Researcher: The target is dolichyl-diphosphooligosaccharide--protein glycosyltransferase subunit 2 from Flavobacteriaceae, possibly just one domain of it: MNLLKFKDWKKKAENLFGENIEDWKFQCPSCKGVQTLKDFKEAKIKDPETKFYFSCIGRWVENKGCKWTLGGLLQIHKTEVINKDGESIPVFEFDNSTVEK

The starting binder is a nanobody: QVQLQESGGGLVQAGGSLRLSCAASGSLSSFDAVGWYRQAPGKQREFVAISNPLFDFYAGSVKGRFTISRDNAKNTVYLQMNSLEPEDTAVYYCNVQRGDVDYWGQGTQVTVSA

Folding the sequences together gives this model.
């Protein structure tokens, strides 16, 4: 289990994808599908900001992703992020397979 | 089963500031997100700000002027509104979300005069 402070986790994402959170790429641990907040917004998913980093887009979109979400009984995530209140938040891994150096 | 009570609304001149509060009957840490929405007369309720455990997001029209925050010890969500404009006039609603269920407060009126 990787336990990261939010500031370190954010810097990692910014180095990979830039400062726009909508472009950050997350990978579902179950189906390995890649998703972004922009994908959720384009699909018109309700309250996309509360879903994109821990719940697979396939819960709302047919023929894309799967039905997986974090925080259930099975804990297959590899990373938790410590937020400003000291809470440990499970997240999908970043997808770095398409990132150019 | 979740009760939300907004306060802090009122009449303010353009350029002024207000801080809205929302007291929740349950623990804020149990919700997936907390947020603020608003509804002007004759319009649909619109997004203002949302705070999940990792991120805060704002509507473009309020970015840089409004700040969402929370105090988990007091189970209270805040919206600090600065540089208010007449277009910010609306009933402001507190929202909390758990799973696919939304809980709403009754709203507090904010009126911004020129």
């Amino acid at each position: 289990m990787n336990l990261l402070k939010f500031k370190d986790w954010k810097k990692k994402a910014e180095n990979l994808f830039g400062e726009n959170i909508e472009d950050w790429k997350f990978q579902c641990p179950s189906c390995k599908g890649v998703q972004t907040l922009k994908d959720f917004k384009e699909a018109k998913i309700k309250d996309p900001e509360t879903k994109f980093y821990f719940s697979c887009i396939g819960r709302w979109v047919e023929n894309k992703g799967c039905k997986w979400t974090l925080g259930g009984l099975l804990q297959i995530h590899k990373t938790e992020v410590i937020n400003k209140d000291g809470e440990s938040i499970p997240v999908f891994e970043f997808d770095n397979s398409t990132v150019e150096k | 089963q979740v009760q939300l009570q907004e306060s802090g609304g009122g009449l303010v001149q353009a350029g002024g500031s207000l801080r809205l509060s929302c007291a929740a009957s349950g623990s804020l840490s149990s919700f997936d997100a907390v947020g603020w929405y608003r509804q002007a007369p004759g319009k649909q309720r619109e997004f203002v700000a949302i705070s999940n455990p990792l991120f805060d997001f704002y509507a473009g029209s309020v970015k840089g002027r409004f700040t969402i925050s929370r105090d988990n010890a007091k189970n209270t969500v805040y919206l600090q509104m600065n540089s208010l404009e007449p277009e910010d006039t609306a009933v402001y609603y507190c929202n909390v979300q758990r799973g696919d269920v939304d809980y709403w407060g009754q709203g507090t009126q904010v009126t911004v005069s020129a």

Where does it sit?

Modeller: Its CDR2 lies against a largely hydrophobic patch that includes target F6, W9, I21, F52 and Y53. CDR3 meets target K46 and D47, and framework N72 hydrogen-bonds to target D85. Numbering is sequential along each chain, with no antibody scheme. The structures are computed, so every binding effect is a prediction rather than a measurement.

Researcher: What does the first trial, D56A/F57M, do?

Modeller: It ranks lower than the start. In CDR2, D56 forms a salt bridge with target K84, and F57 rests against target I21, L37, E49 and F52. The substitutions remove a charge and a rigid ring together, and the variant has no reliable pose to show which matters.

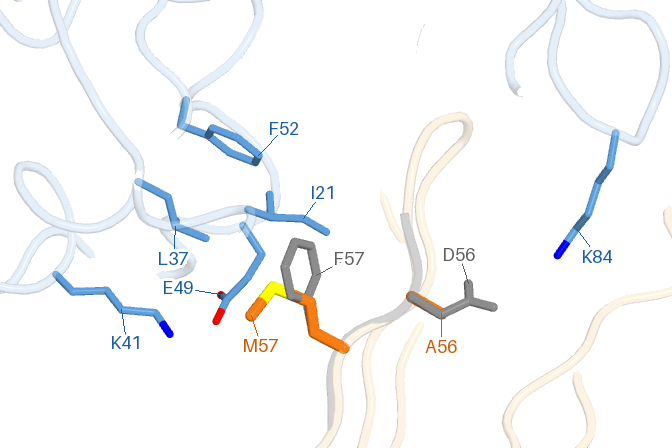
D56A/F57M laid onto the earlier pose near target I21, L37, F52 and K84, with old side chains gray, new ones orange and target residues blue. Here and below, any dashes link polar atoms that lie close in one sampled model; the text counts only contacts that most of the models share.

Researcher: And P53H/F57N?

Modeller: The predicted effect is negative. Binder P53 touches target I89 and hydrogen-bonds through its backbone to target N83. Histidine frees that backbone, while asparagine puts a polar group where F57 meets mostly hydrophobic neighbours. Either could hurt, but the new contacts are uncertain.

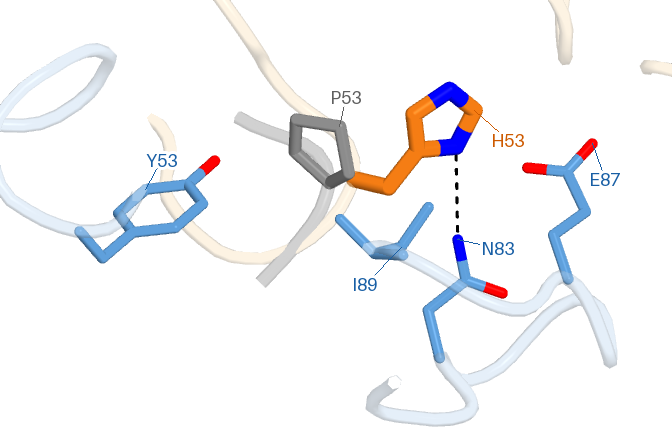
P53H beside target Y53, N83 and I89.

Researcher: What about I50Y/F57Y?

Modeller: This pair is predicted to impair binding. I50, also in CDR2, lies against target E49 and T50. Tyrosine adds bulk there and a hydroxyl to the ring at 57. Crowding is plausible, though no dependable pose confirms it.

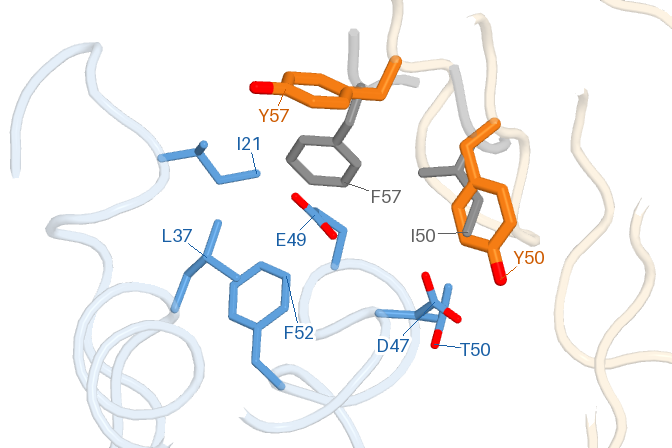
I50Y/F57Y with target I21, L37, E49, T50 and F52.

Researcher: How does N52G/F55L fare?

Modeller: It ranks below the start, with its placement unresolved. Binder N52 hydrogen-bonds to the backbone of target E49 and touches target Y53, while F55 nestles among target F6, W9, I21, W24, F52 and Y53. Glycine removes a side chain and leucine shrinks another, and this trial cannot separate the two.

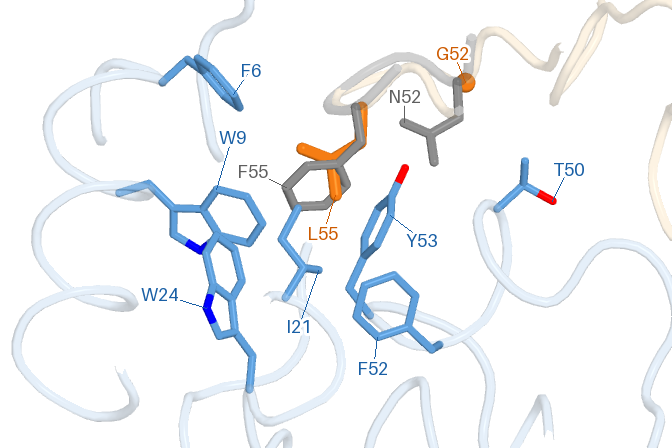
N52G/F55L among target F6, W9, I21, W24, F52 and Y53.

Researcher: Next is F55P/F57I.

Modeller: Binding is predicted to suffer. Both CDR2 rings leave the hydrophobic patch, replaced by a proline that constrains the loop and a shorter, branched isoleucine. No convincing pose emerges, perhaps because hydrophobicity needs the right shape too.

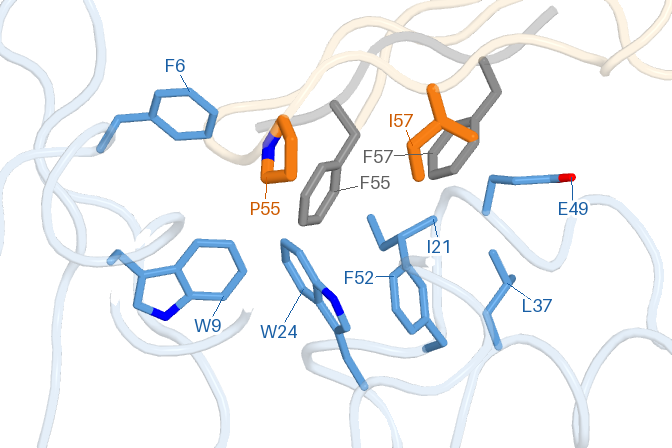
F55P/F57I near target F6, W9, I21, L37 and F52.

Researcher: And S29D/F55Y/F57I?

Modeller: That also ranks lower. S29 in CDR1 only grazes target E87, so aspartate could bring like charges together. Tyrosine adds a hydroxyl in the aromatic pocket, and position 57 again loses its ring. Without a trustworthy pose, these remain possibilities.

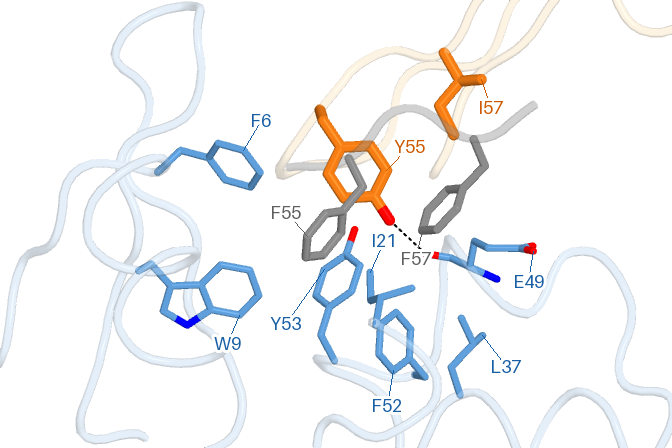
F55Y/F57I with target F6, W9, I21, L37, F52 and Y53.

Researcher: What happens with S29N/P53G/L54P?

Modeller: The predicted effect is negative, so the start remains the working design. L54 sits against target F6, W9, Y53, V81 and I89. Moving the proline along one place and putting glycine before it probably reshapes the CDR2 tip. The pose is unclear, as is the role of S29N.

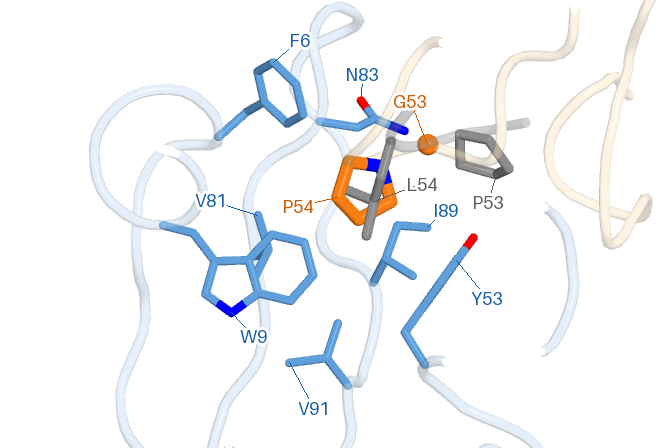
P53G/L54P near target W9, Y53, V81, N83 and I89.

Researcher: How about A33G/F55L?

Modeller: It ranks far higher and becomes the working design. A33 in CDR1 presses on target T50, whereas glycine hardly reaches it. L55 keeps target F6, W9, I21 and W24 but loses target F52 and Y53. Reduced contact doesn't explain a gain, although smaller residues may let the loops settle more comfortably. Since F55L also appears in the lower-ranking N52G/F55L, its companion substitution seems to matter.

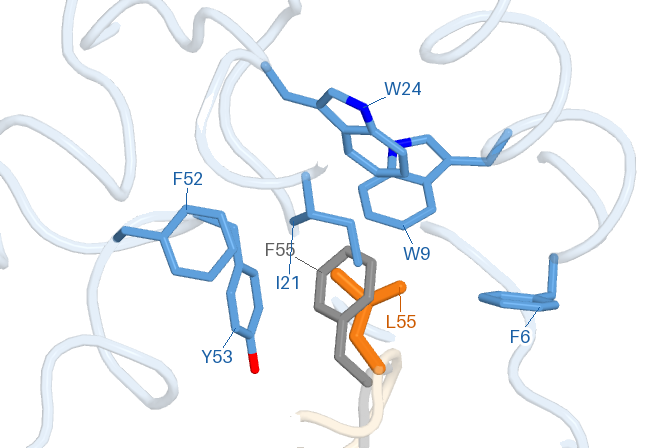
F55L among target F6, W9, I21, W24, F52 and Y53.

Researcher: On that background, what does P53N/D56L/Q97K do?

Modeller: It is predicted to improve binding, and all three carry forward. In CDR3, Q97 hydrogen-bonds to target D47 and T50, whereas lysine forms a salt bridge with D47, despite nearby target K46. Binder N53 keeps the proline's contacts, and position 56 has no stable contact just before or after the change. Binder Y37 loses its hydrogen bond to D47, and binder I50 its contact with T50. The salt bridge is a plausible source of the gain, but it isn't isolated.

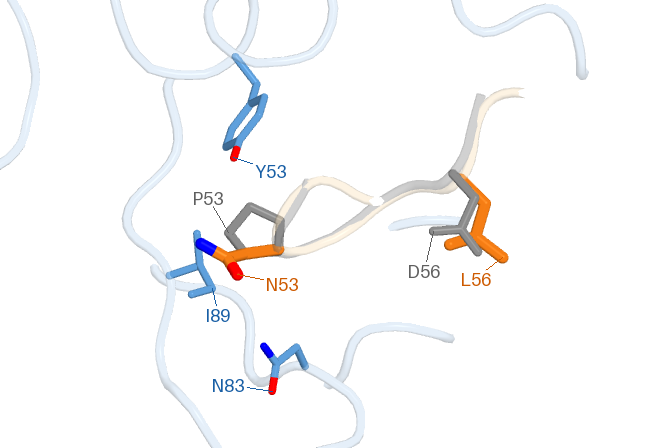
P53N/D56L with target Y53, N83 and I89.

Researcher: Then K97A/G99P?

Modeller: It ranks far below the working design, with no clear pose. Alanine cannot make the salt bridge to target D47. Binder G99 only brushes target K51, but proline there could distort CDR3.

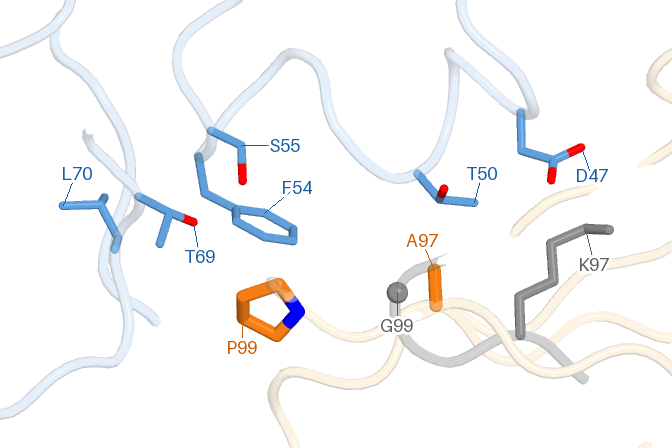
K97A/G99P near target D47 and T50.

Researcher: What comes of G33S/F57W?

Modeller: The predicted effect is strongly negative. Serine adds a side chain facing target T50, and tryptophan puts a larger ring by target I21, L37 and F52. Both may crowd the interface, though the variant's position is uncertain.

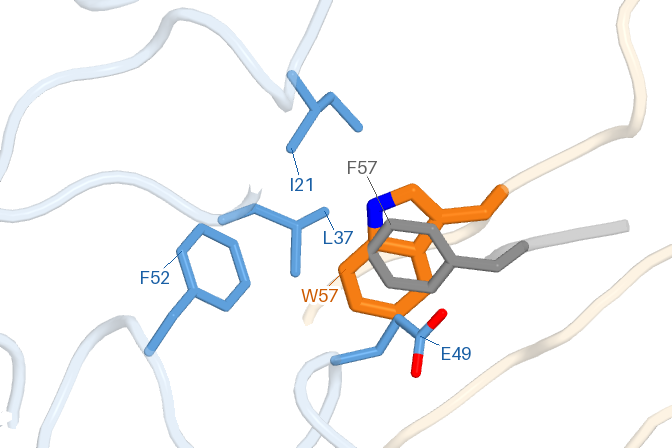
F57W beside target I21, L37, E49 and F52.

Researcher: And L54N/K97H?

Modeller: This is predicted to impair binding greatly. Asparagine puts a polar amide where leucine meets target W9, Y53, V81 and I89. Histidine is shorter than lysine and mostly neutral, so probably a poorer partner for target D47. No reliable pose is available to check either idea.

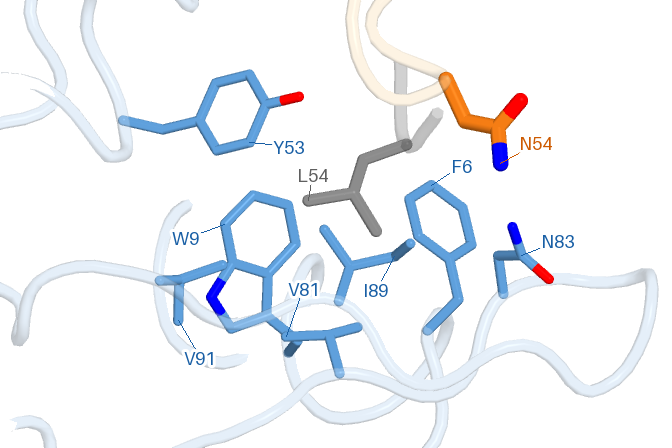
L54N laid onto the earlier pose among target W9, Y53, V81 and I89.

Researcher: How does G33I/N52F compare?

Modeller: It ranks much lower, and its placement is unsettled. Isoleucine adds bulk near target T50, and phenylalanine cannot reproduce the side-chain hydrogen bonding of binder N52, which pairs with target E49's backbone. This corner may have little room for large hydrophobic groups.

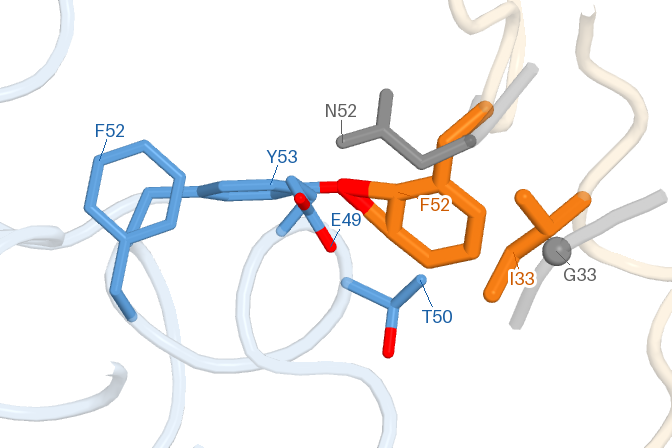
G33I/N52F near target E49, T50, F52 and Y53.

Researcher: What about S29E/K97R?

Modeller: The predicted effect is large and negative. In the working design, S29 hydrogen-bonds to target E87, which glutamate would likely repel. Arginine keeps the positive charge for target D47 but has a broader tip. With both changed and no dependable pose, arginine alone cannot be blamed.

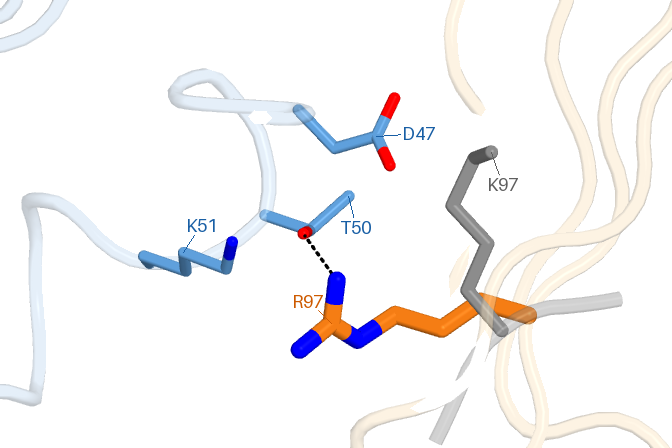
K97R beside target D47, T50 and K51.

Researcher: And S29H/G33N?

Modeller: It ranks far lower. H29 loses the hydrogen bond to target E87, while N33 presses on target T50. Binder N52 gains a hydrogen bond to target Y53, and L55 reaches target F52. However, binder N53 leaves target I89, K97 moves away from target K46, and binder D100 loses its salt bridge with target K51. Filling the space at 33 may shift the whole binder at a net cost.

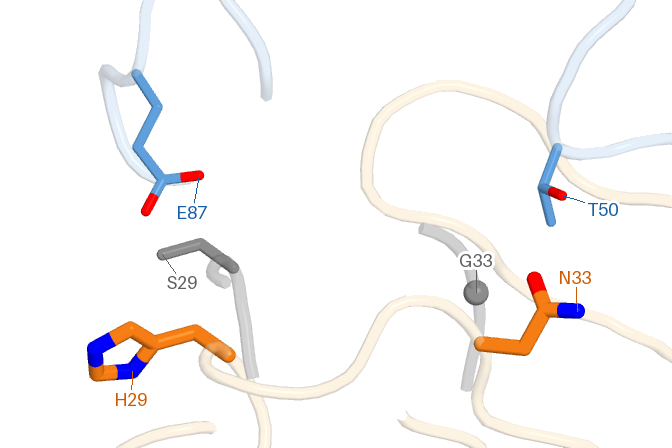
S29H/G33N with target T50 and E87.

Researcher: What does D32R/N52T do?

Modeller: The pair ranks higher and joins the working design. Binder T52 trades the hydrogen bond to target E49's backbone for one to target Y53, and rests against target E49 and T50. Binder N53 also gains a hydrogen bond to target Y53, while L55 regains target F52 and Y53. In CDR1, R32 touches T50 as aspartate does, but brings a like charge near target K51. A snugger CDR2 may explain the gain, though neither substitution appears alone.

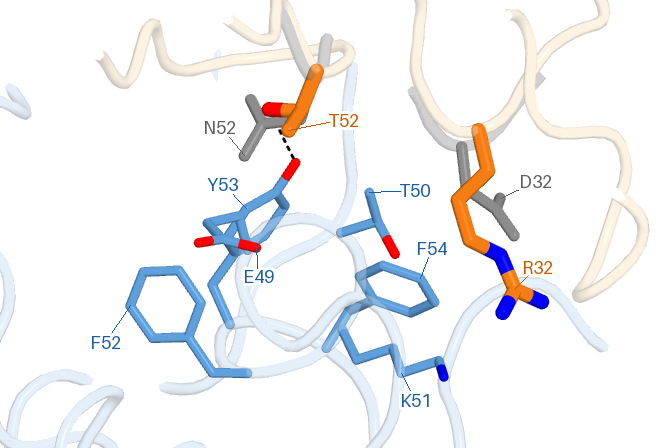
D32R/N52T near target E49, T50, K51, F52 and Y53.

Researcher: And R32Y/T52I?

Modeller: Predicted binding is much impaired. Tyrosine removes the charge near target K51 but puts a ring by target T50. Isoleucine is branched like threonine, yet lacks a hydroxyl for target Y53. Losing that polar group may matter, but the pose is too uncertain to say.

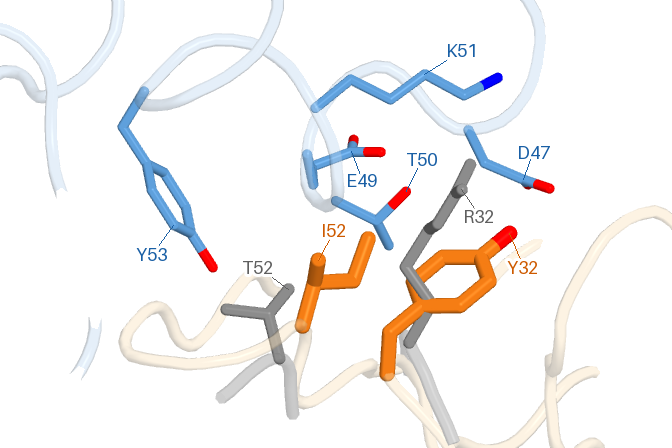
R32Y/T52I laid onto the earlier pose near target E49, T50, K51 and Y53.

Researcher: Which design comes out best overall?

Modeller: The one carrying D32R/A33G/N52T/P53N/F55L/D56L/Q97K ranks far higher than the start and has a confidently predicted interface: QVQLQESGGGLVQAGGSLRLSCAASGSLSSFRGVGWYRQAPGKQREFVAISTNLLLFYAGSVKGRFTISRDNAKNTVYLQMNSLEPEDTAVYYCNVKRGDVDYWGQGTQVTVSA

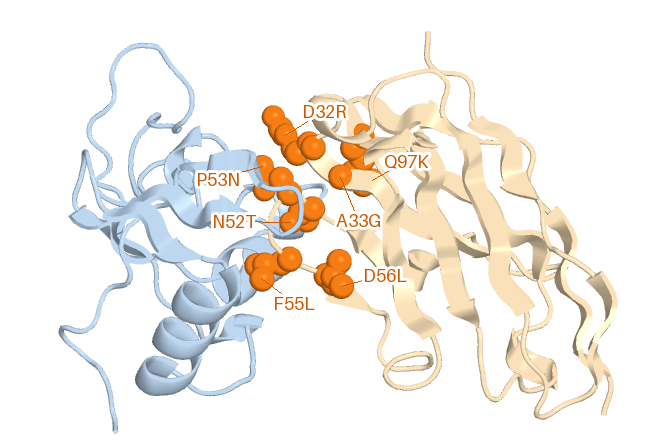
The whole final complex, with the target pale blue, the binder pale orange and side chains that differ from the start as orange spheres.

Researcher: So what does this target want from a binder?

Modeller: The predictions favor a hydrophobic CDR2 core: L54 against target W9, Y53, V81 and I89, L55 against target F6, W9, I21, F52 and Y53, and F57 against target I21, L37 and F52. Beside it they favor small polar residues, with binder T52 and N53 hydrogen-bonding to target Y53, and glycine at 33 leaving room for target T50.

At the charged edge, they favor binder K97 paired with target D47, and binder D100 and D102 paired with target K51 and K46 respectively. Framework N72 keeps its hydrogen bond to target D85.

Every substitution comes with others, so the cautions are inferences. The predictions weigh against replacing binder F57 or K97, putting proline or a polar residue at 54, adding bulk at 33, placing large hydrophobic groups at 52, and setting an acid at 29 beside target E87.